The target is a DUF1905 domain-containing protein from Erysipelotrichales, and the sequence shown may be only one domain of it. "DUF" stands for domain of unknown function.

Target sequence: MIYTFTENLYRQGNRYFIRIPFNVWETCNQKGMLPVRVTVEDTVFECKLISKGAGTYFIPVSKAVVQQLNSEVSYLFRLKSSVN

The binder is an antibody Fv, a heavy-chain variable domain paired with a light-chain one. Residues are numbered sequentially along each chain, not by an antibody scheme.

Starting binder: VH: QVQLTESGPGLVAPSQSLSITCTVSGFSLTRYNVHWVRQPPGKGLEWLVVIYRGGTADYNSALKSRLSISKDNSKSQVFLKMNSLQTDDTAMYYCARKQSNNYWGQGTTLTVSS VL: DIELTQSPATLSVTPGDSVSLSCRASQSIGDDLHWYQQKSHESPRLLIKYESILESGIPSRFSGSGSGTDFTLSINSVETEDFGMYFCQQLGIESLTFGGGTKLEIK

Here is the predicted structure of the unmutated complex.
Amino acid sequence: MIYTFTENLYRQGNRYFIRIPFNVWETCNQKGMLPVRVTVEDTVFECKLISKGAGTYFIPVSKAVVQQLNSEVSYLFRLKSSVN
Amino acid sequence: QVQLTESGPGLVAPSQSLSITCTVSGFSLTRYNVHWVRQPPGKGLEWLVVIYRGGTADYNSALKSRLSISKDNSKSQVFLKMNSLQTDDTAMYYCARKQSNNYWGQGTTLTVSS
Amino acid sequence: DIELTQSPATLSVTPGDSVSLSCRASQSIGDDLHWYQQKSHESPRLLIKYESILESGIPSRFSGSGSGTDFTLSINSVETEDFGMYFCQQLGIESLTFGGGTKLEIK
């Protein structure tokens, strides 16, 4: 399944992440450690989502990826499962 | 208006180095990435490299040992260098911006001939 | 590296025919696949982004579909201006590749 959404990049200290704007447990019927492939603009990366409980998840974004993006406000994300 | 314009030497001898320049207007190199793509005569498209807004780059793995890319943000110029040219490097060379909208230059022809 | 195989290499048609062009990836790439058109002596033009999203200004006779490894560009009722080369392109981690292309030519 491919999920698309527009969100802002957040910075907390030296870390960057994006909040997934839907409940992952309800929408994706998945829990636990979630490996994903993320596409934004002409950049693709893989990561494991960060759970904050109750189906709330965040995408961790490396500084290197941030330097590839053309906007500092909001981005259209294409999220898809990274099969093992 | 967004515009990319390639410029280069046209003709180069084998074993020499290529230097080509992409001059951009209508956008900032501090916000957008620039790609290089080549096309040998009568053949398909081959992606070469991207230089990111932050200054890092990713290269086509088959050509990485011969390619380097840099830019001067204040001059709105991107510089591609390719070493050890051979006749099969003869191609049209394009620079492109592929973010938000897709813009390509007109291309510049490189002929590698003895 | 991900390989893209386009078929057929050449497709000869009469204006008004409907056609499908194939692009196959060596491994799953989700919807990270773009389609380009290139007319003679011109720069490439983006037609379809992310498998199925029509680029602004592209006629609705063009469409894209696929399933992670098998992708199709369809042209309903080919017009004379549609003849030329068609390339698929994947977006990968730290890399991009183009398919070998399909030539759409007049029969």

Binding effects were judged on the computer, from a model's own rating of each interface; the structures were modelled too, and nothing was measured.

The site had three neighborhoods. Target strands offered a basic patch, R37, R78 and K80, with I2, T39, V44 and E46 nearby. A loop carried two acids, E41 and D42. The end of a helix, V66 to Q68, ran into a loop containing L69 and N70. In the starting model, light-chain D31 and D32 formed salt bridges with the basic patch, heavy-chain N33, H35 and Q99 hydrogen-bonded to the acidic loop, and heavy-chain R53 reached the helix end. Each round below tested one or two substitutions on the working design, the best found up to that point.

The first round tried light-chain L91I, in CDR-L3. Under this substitution, predicted affinity for the target went down by a large margin, and the working design stayed as it was. L91 had made a hydrogen bond to target R37 through its own backbone. The variant could not be placed reliably, so its contacts are unknown. Leucine and isoleucine are equally greasy, so the difference in side-chain shape is the likelier culprit, though the contacts do not prove it.

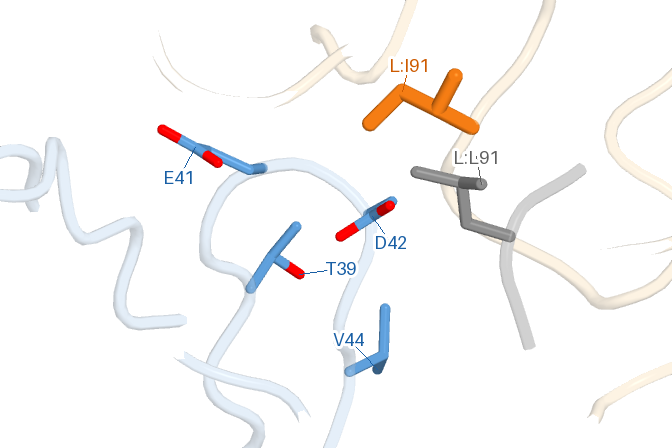
Light-chain L91I, with the old side chain in gray, the new one in orange and target residues T39, E41, D42 and V44 in blue. Here and below, any dashes link polar atoms that lie close in one sampled model; some don't hold up in repeat predictions, and the text doesn't count them.

Next came heavy-chain Y52Q, in CDR-H2. The variant showed far poorer predicted binding and was dropped. Y52 had lain against target Q68, near the helix end. Glutamine is polar and has no ring, and the model could not settle the variant on the target. Losing the flat aromatic surface may explain the drop.

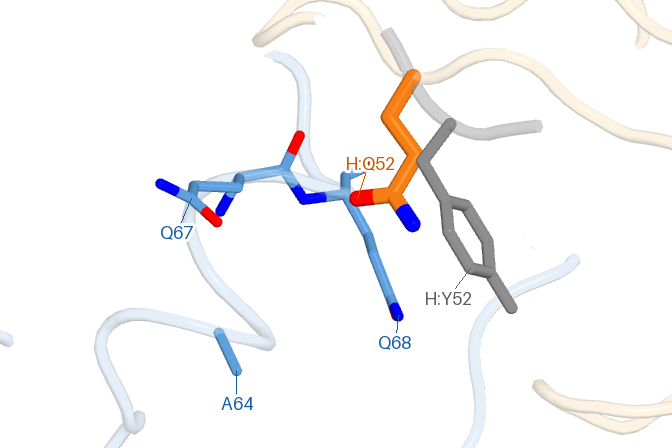
Heavy-chain Y52Q beside target residues A64, Q67 and Q68.

The third round placed a large side chain where there had been none: light-chain G30W, in CDR-L1. Probably, this left the binder holding the target more tightly, and G30W was carried forward. G30 had made only marginal contact with target I2 and K80. W30 spread over R37, K80, S81 and S82. Elsewhere, heavy-chain K98 gained a salt bridge with target D42, and light-chain H34 a hydrogen bond to it. The broad aromatic surface beside two basic residues plausibly helped.

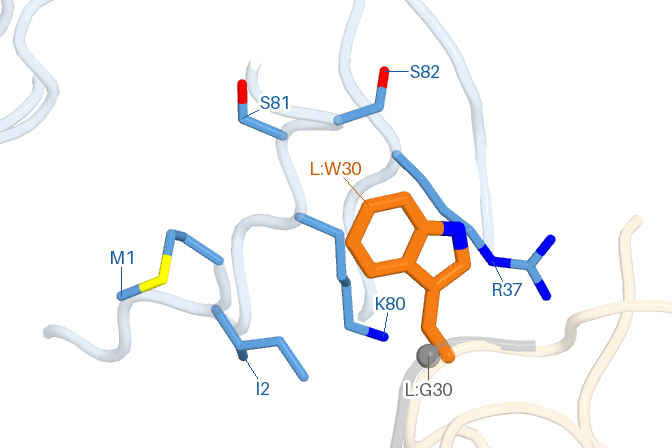
Light-chain G30W with target residues M1, I2, R37, K80, S81 and S82.

Two substitutions then went in together, heavy-chain Q99L and light-chain Y50F. The pair was expected to bind on par with the working design, which was kept. Q99 had hydrogen-bonded to target E41 and to the backbone of Q68; L99 lay against E41 and D42 and bonded to N70 through its own backbone. F50 lost the tyrosine's hydrogen bond to the backbone of E41, but kept touching T39 and R78 and added E41 and L76. Greasy contact may have made up for the lost polar bonds, though the pair cannot say how each change fared alone.

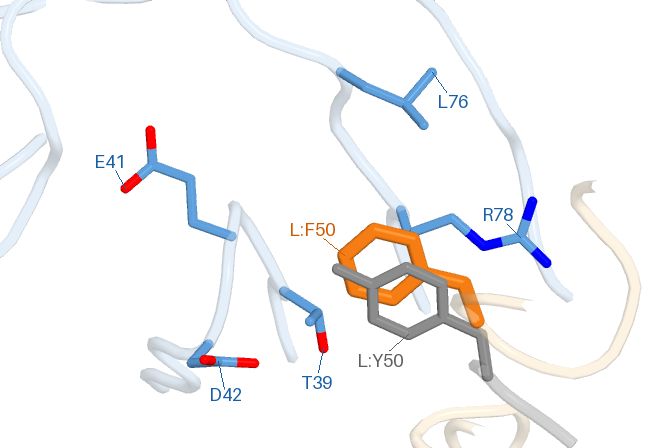
Light-chain Y50F with target residues T39, E41, D42, L76 and R78.

Y50F returned in the following round, now beside light-chain I93Q. For this variant, predicted binding persisted about unchanged, and neither substitution was adopted. F50 made the same new contacts as before. I93 had sat against target V44 and E46, whereas Q93 kept no steady contact with the target. Heavy-chain R31 and N33 picked up backbone bonds to S71 and N70, which may have offset that loss.

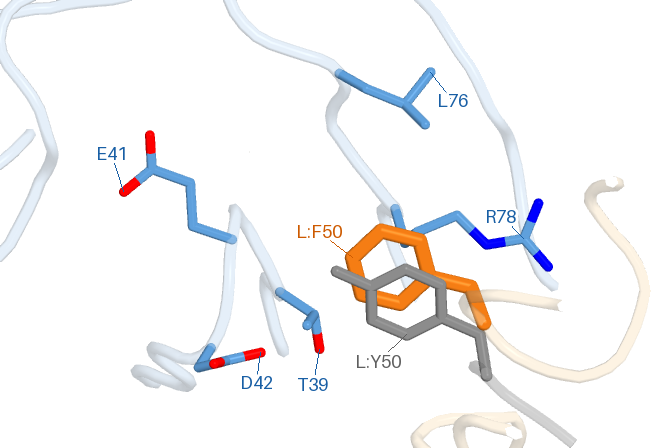
Light-chain Y50F, from the variant that also carried I93Q, with target residues T39, E41, D42, L76 and R78.

Attention then moved to the heavy chain, with N33D in CDR-H1 and R53Q in CDR-H2. For the pair, predicted binding to the target was far lower, and the working design stood. The side chain of N33 had bonded to the backbone of target Q68, and that of R53 to the backbone of V66 and L69. The model gave no trustworthy placement for the variant. One substitution brought a negative charge near the acidic loop and the other removed a positive one; either could have hurt, and the pair does not separate them.

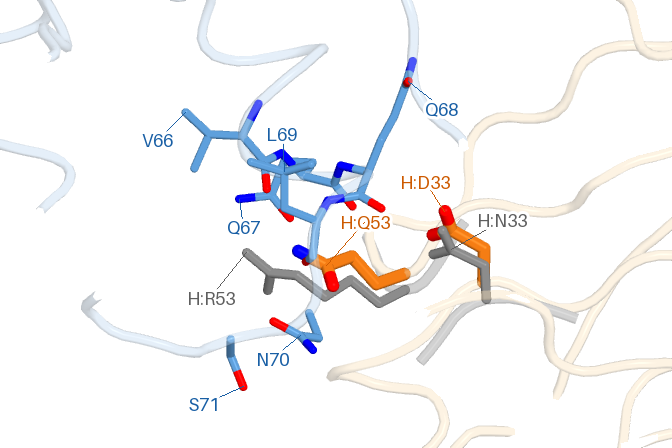
Heavy-chain N33D and R53Q, laid onto the earlier design's pose, with target residues V66, Q67, Q68, L69, N70 and S71.

The next round joined heavy-chain S100R, in CDR-H3, to light-chain L96H. Under this pair, predicted affinity for the target went up, and both were carried forward. S100 had hydrogen-bonded to target N70. R100 instead formed a salt bridge with E41, bonded to it through its backbone as well, and touched V73. Position 96 stayed at the margin near D42 with either residue. Heavy-chain K98 lost its salt bridge to D42, while N33 and H35 gained hydrogen bonds there. Opposite charges meeting at E41 offer a plausible reason, but the pair was never split.

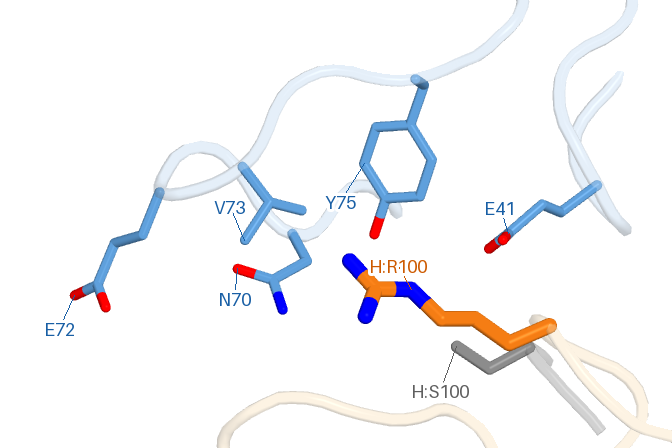
Heavy-chain S100R with target residues E41, N70, E72, V73 and Y75.

Heavy-chain Y52H and K98N were tested together next. This variant showed better predicted binding, and both substitutions joined the working design. H52 rested on target Q68 just as Y52 had, and N98, like K98, stayed at the edge of the acidic loop. The contacts hardly changed, so they do not explain the gain. Histidine does keep an aromatic ring at position 52, which glutamine had not.

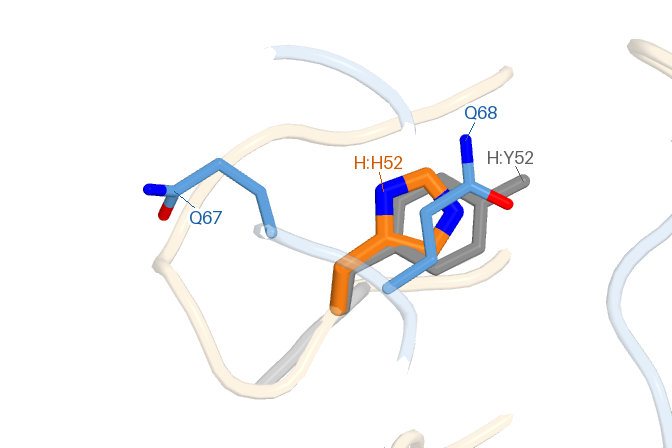
Heavy-chain Y52H with target residues Q67 and Q68.

A single substitution followed, heavy-chain N33Q. Probably, it left the binder holding the target far less tightly, and N33 was retained. Asparagine had bonded to both D42 and the backbone of Q68. Glutamine, with the same amide on a longer side chain, kept only the Q68 bond. Heavy-chain H35 also lost its bond to D42, and Q99 its bond to E41. The extra length probably disturbed a snug arrangement around the acidic loop.

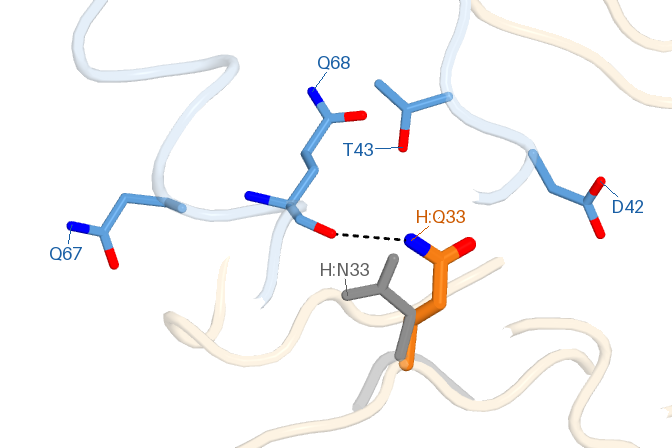
Heavy-chain N33Q with target residues D42, T43, Q67 and Q68.

Light-chain W30Y went back to the position changed in the third round. The variant was expected to bind more weakly than the working design, and W30 stayed. Y30 still lay against target R37 and K80, but heavy-chain Q99 lost its hydrogen bond to E41. Tyrosine is aromatic yet smaller than tryptophan, so reduced surface is a reasonable inference.

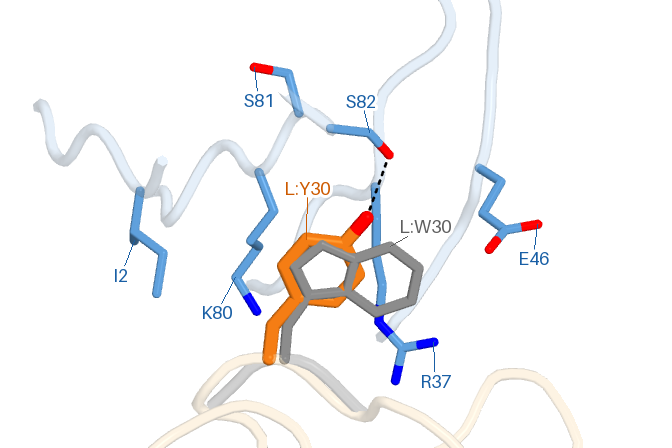
Light-chain W30Y with target residues I2, R37, E46, K80, S81 and S82.

Light-chain I53M, in CDR-L2, tested a position at the rim. For this variant, predicted binding stayed about the same, and the substitution was not kept. I53 had only brushed target R78; M53 brushed R78 and L76. Heavy-chain R100 gained a hydrogen bond to the backbone of S74. Swapping one greasy side chain for another where contact is so thin would be expected to matter little.

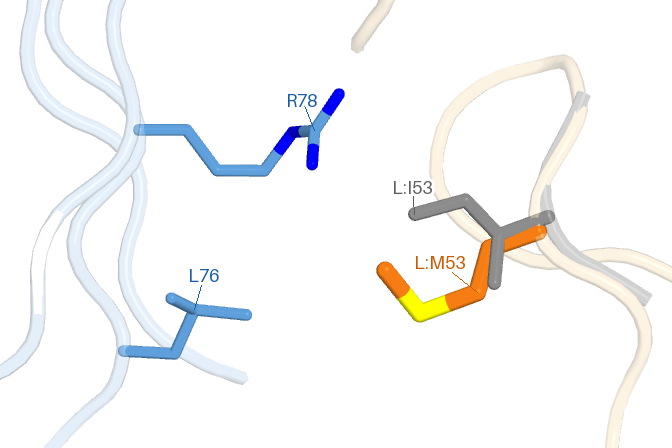
Light-chain I53M with target residues L76 and R78.

Heavy-chain G54R and light-chain I29L came as a pair. For them, predicted binding to the target was lower, and both were set aside. R54 kept the backbone-to-backbone hydrogen bond that G54 had made with target Q67, and its side chain also touched Q67. L29, like I29, made only slight contact with R37. Meanwhile heavy-chain R100 lost its backbone bond to E41. Bulk at the former glycine may have shifted the fit, but the pair leaves this open.

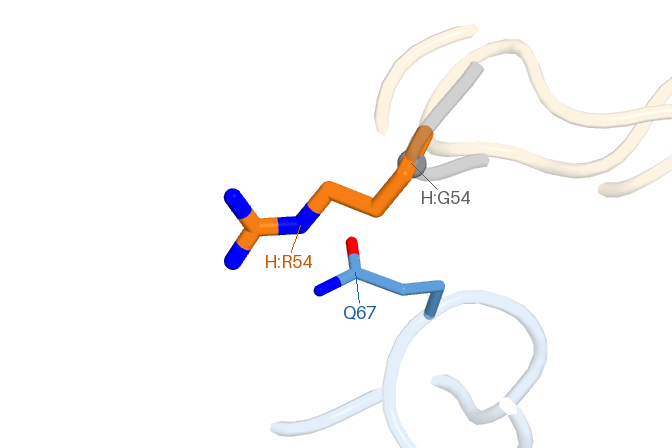
Heavy-chain G54R with target residue Q67.

The next pair, light-chain W30G and D32N, lay in CDR-L1. Under it, predicted affinity for the target went down by a large margin, and neither was adopted. W30 had covered target R37 and K80, while D32 formed salt bridges with the same two residues and a hydrogen bond to T39. The variant had no reliable placement. Asparagine is close to aspartate in size but carries no charge, so lost attraction to the basic patch probably contributed, along with the lost tryptophan.

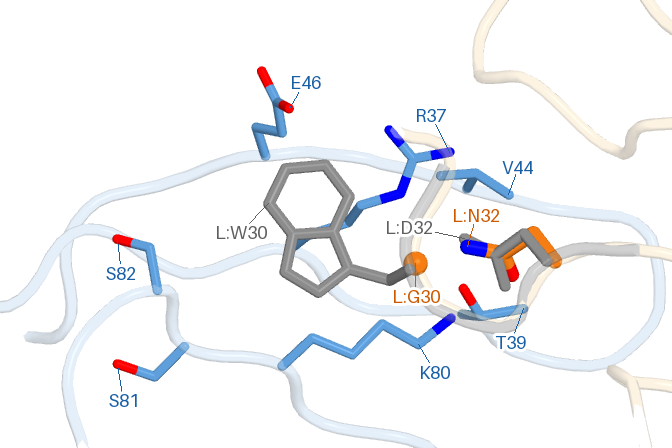
Light-chain W30G and D32N, laid onto the earlier design's pose, with target residues R37, T39, V44, E46, K80, S81 and S82.

Light-chain D31T and I93T were then combined. The variant showed far poorer predicted binding, and the working design stood. D31 had formed salt bridges with target R78 and K80 and touched I2; I93 had rested on V44 and E46. No dependable pose emerged for the variant. Threonine cannot replace aspartate's negative charge, which is a likely part of the loss, although I93T changed at the same time.

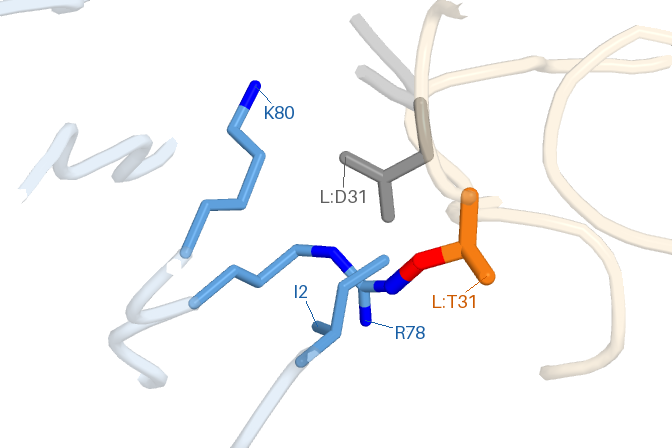
Light-chain D31T with target residues I2, R78 and K80.

The last round paired heavy-chain R53Y with light-chain W30Y. Probably, this left the binder holding the target far less tightly, and neither was kept. Y53 still bonded to the backbone of target V66 and L69, and touched more of Q67, Q68, L69 and N70 than R53 had. Y30 again covered R37 and K80. The listed contacts therefore do not explain the drop. W30Y alone had cost less, which suggests that R53Y added to the damage.

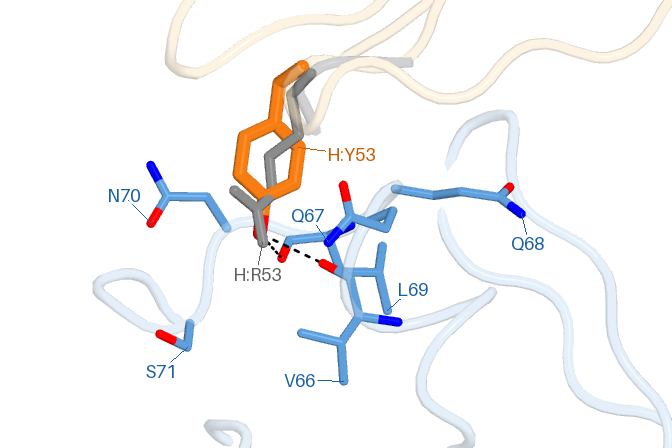
Heavy-chain R53Y with target residues V66, Q67, Q68, L69, N70 and S71.

The overall best was thus the working design left by the Y52H and K98N round. It carried heavy-chain Y52H, K98N and S100R with light-chain G30W and L96H, and was predicted to bind far better than the starting binder.

Final binder: VH: QVQLTESGPGLVAPSQSLSITCTVSGFSLTRYNVHWVRQPPGKGLEWLVVIHRGGTADYNSALKSRLSISKDNSKSQVFLKMNSLQTDDTAMYYCARNQRNNYWGQGTTLTVSS VL: DIELTQSPATLSVTPGDSVSLSCRASQSIWDDLHWYQQKSHESPRLLIKYESILESGIPSRFSGSGSGTDFTLSINSVETEDFGMYFCQQLGIESHTFGGGTKLEIK

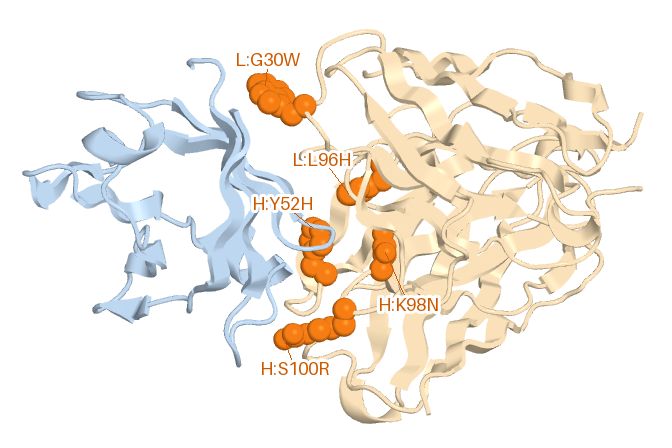
The whole final complex, target in pale blue and binder in pale orange, with the side chains that differ from the start as orange spheres.

What, then, do the predictions favor against this target? On the basic patch of R37, R78 and K80, they favor acids at light-chain 31 and 32, though each was only replaced alongside another change. Light-chain 30 beside them favors a large aromatic: tryptophan outdid both glycine and tyrosine in single swaps. Light-chain 91 favors leucine, even over its isomer.

At the acidic loop, heavy-chain N33 looks closely fitted, since one extra carbon in N33Q cost a great deal. Arginine at heavy-chain 100 suits E41 by charge, with the caution that it arrived together with L96H. At the helix end, heavy-chain 53 favors arginine, as both pairs that removed it fell far. Heavy-chain 52 seems to want an aromatic ring: glutamine failed there alone, while histidine came in with a winning pair. Glycine at heavy-chain 54 is the safer choice, though its one replacement was also paired.

Other places looked more forgiving. Light-chain 53 accepted methionine, and light-chain 50 accepted phenylalanine in two pairs. Light-chain 93 took glutamine in one pair, yet threonine there was part of a pair that fell far, so it remains uncertain. The things to avoid are stripping charge from the residues facing the basic patch, lengthening N33 or making it acidic, and trusting a longer contact list by itself: R53Y touched more of the target and was still predicted to bind far worse in its pair.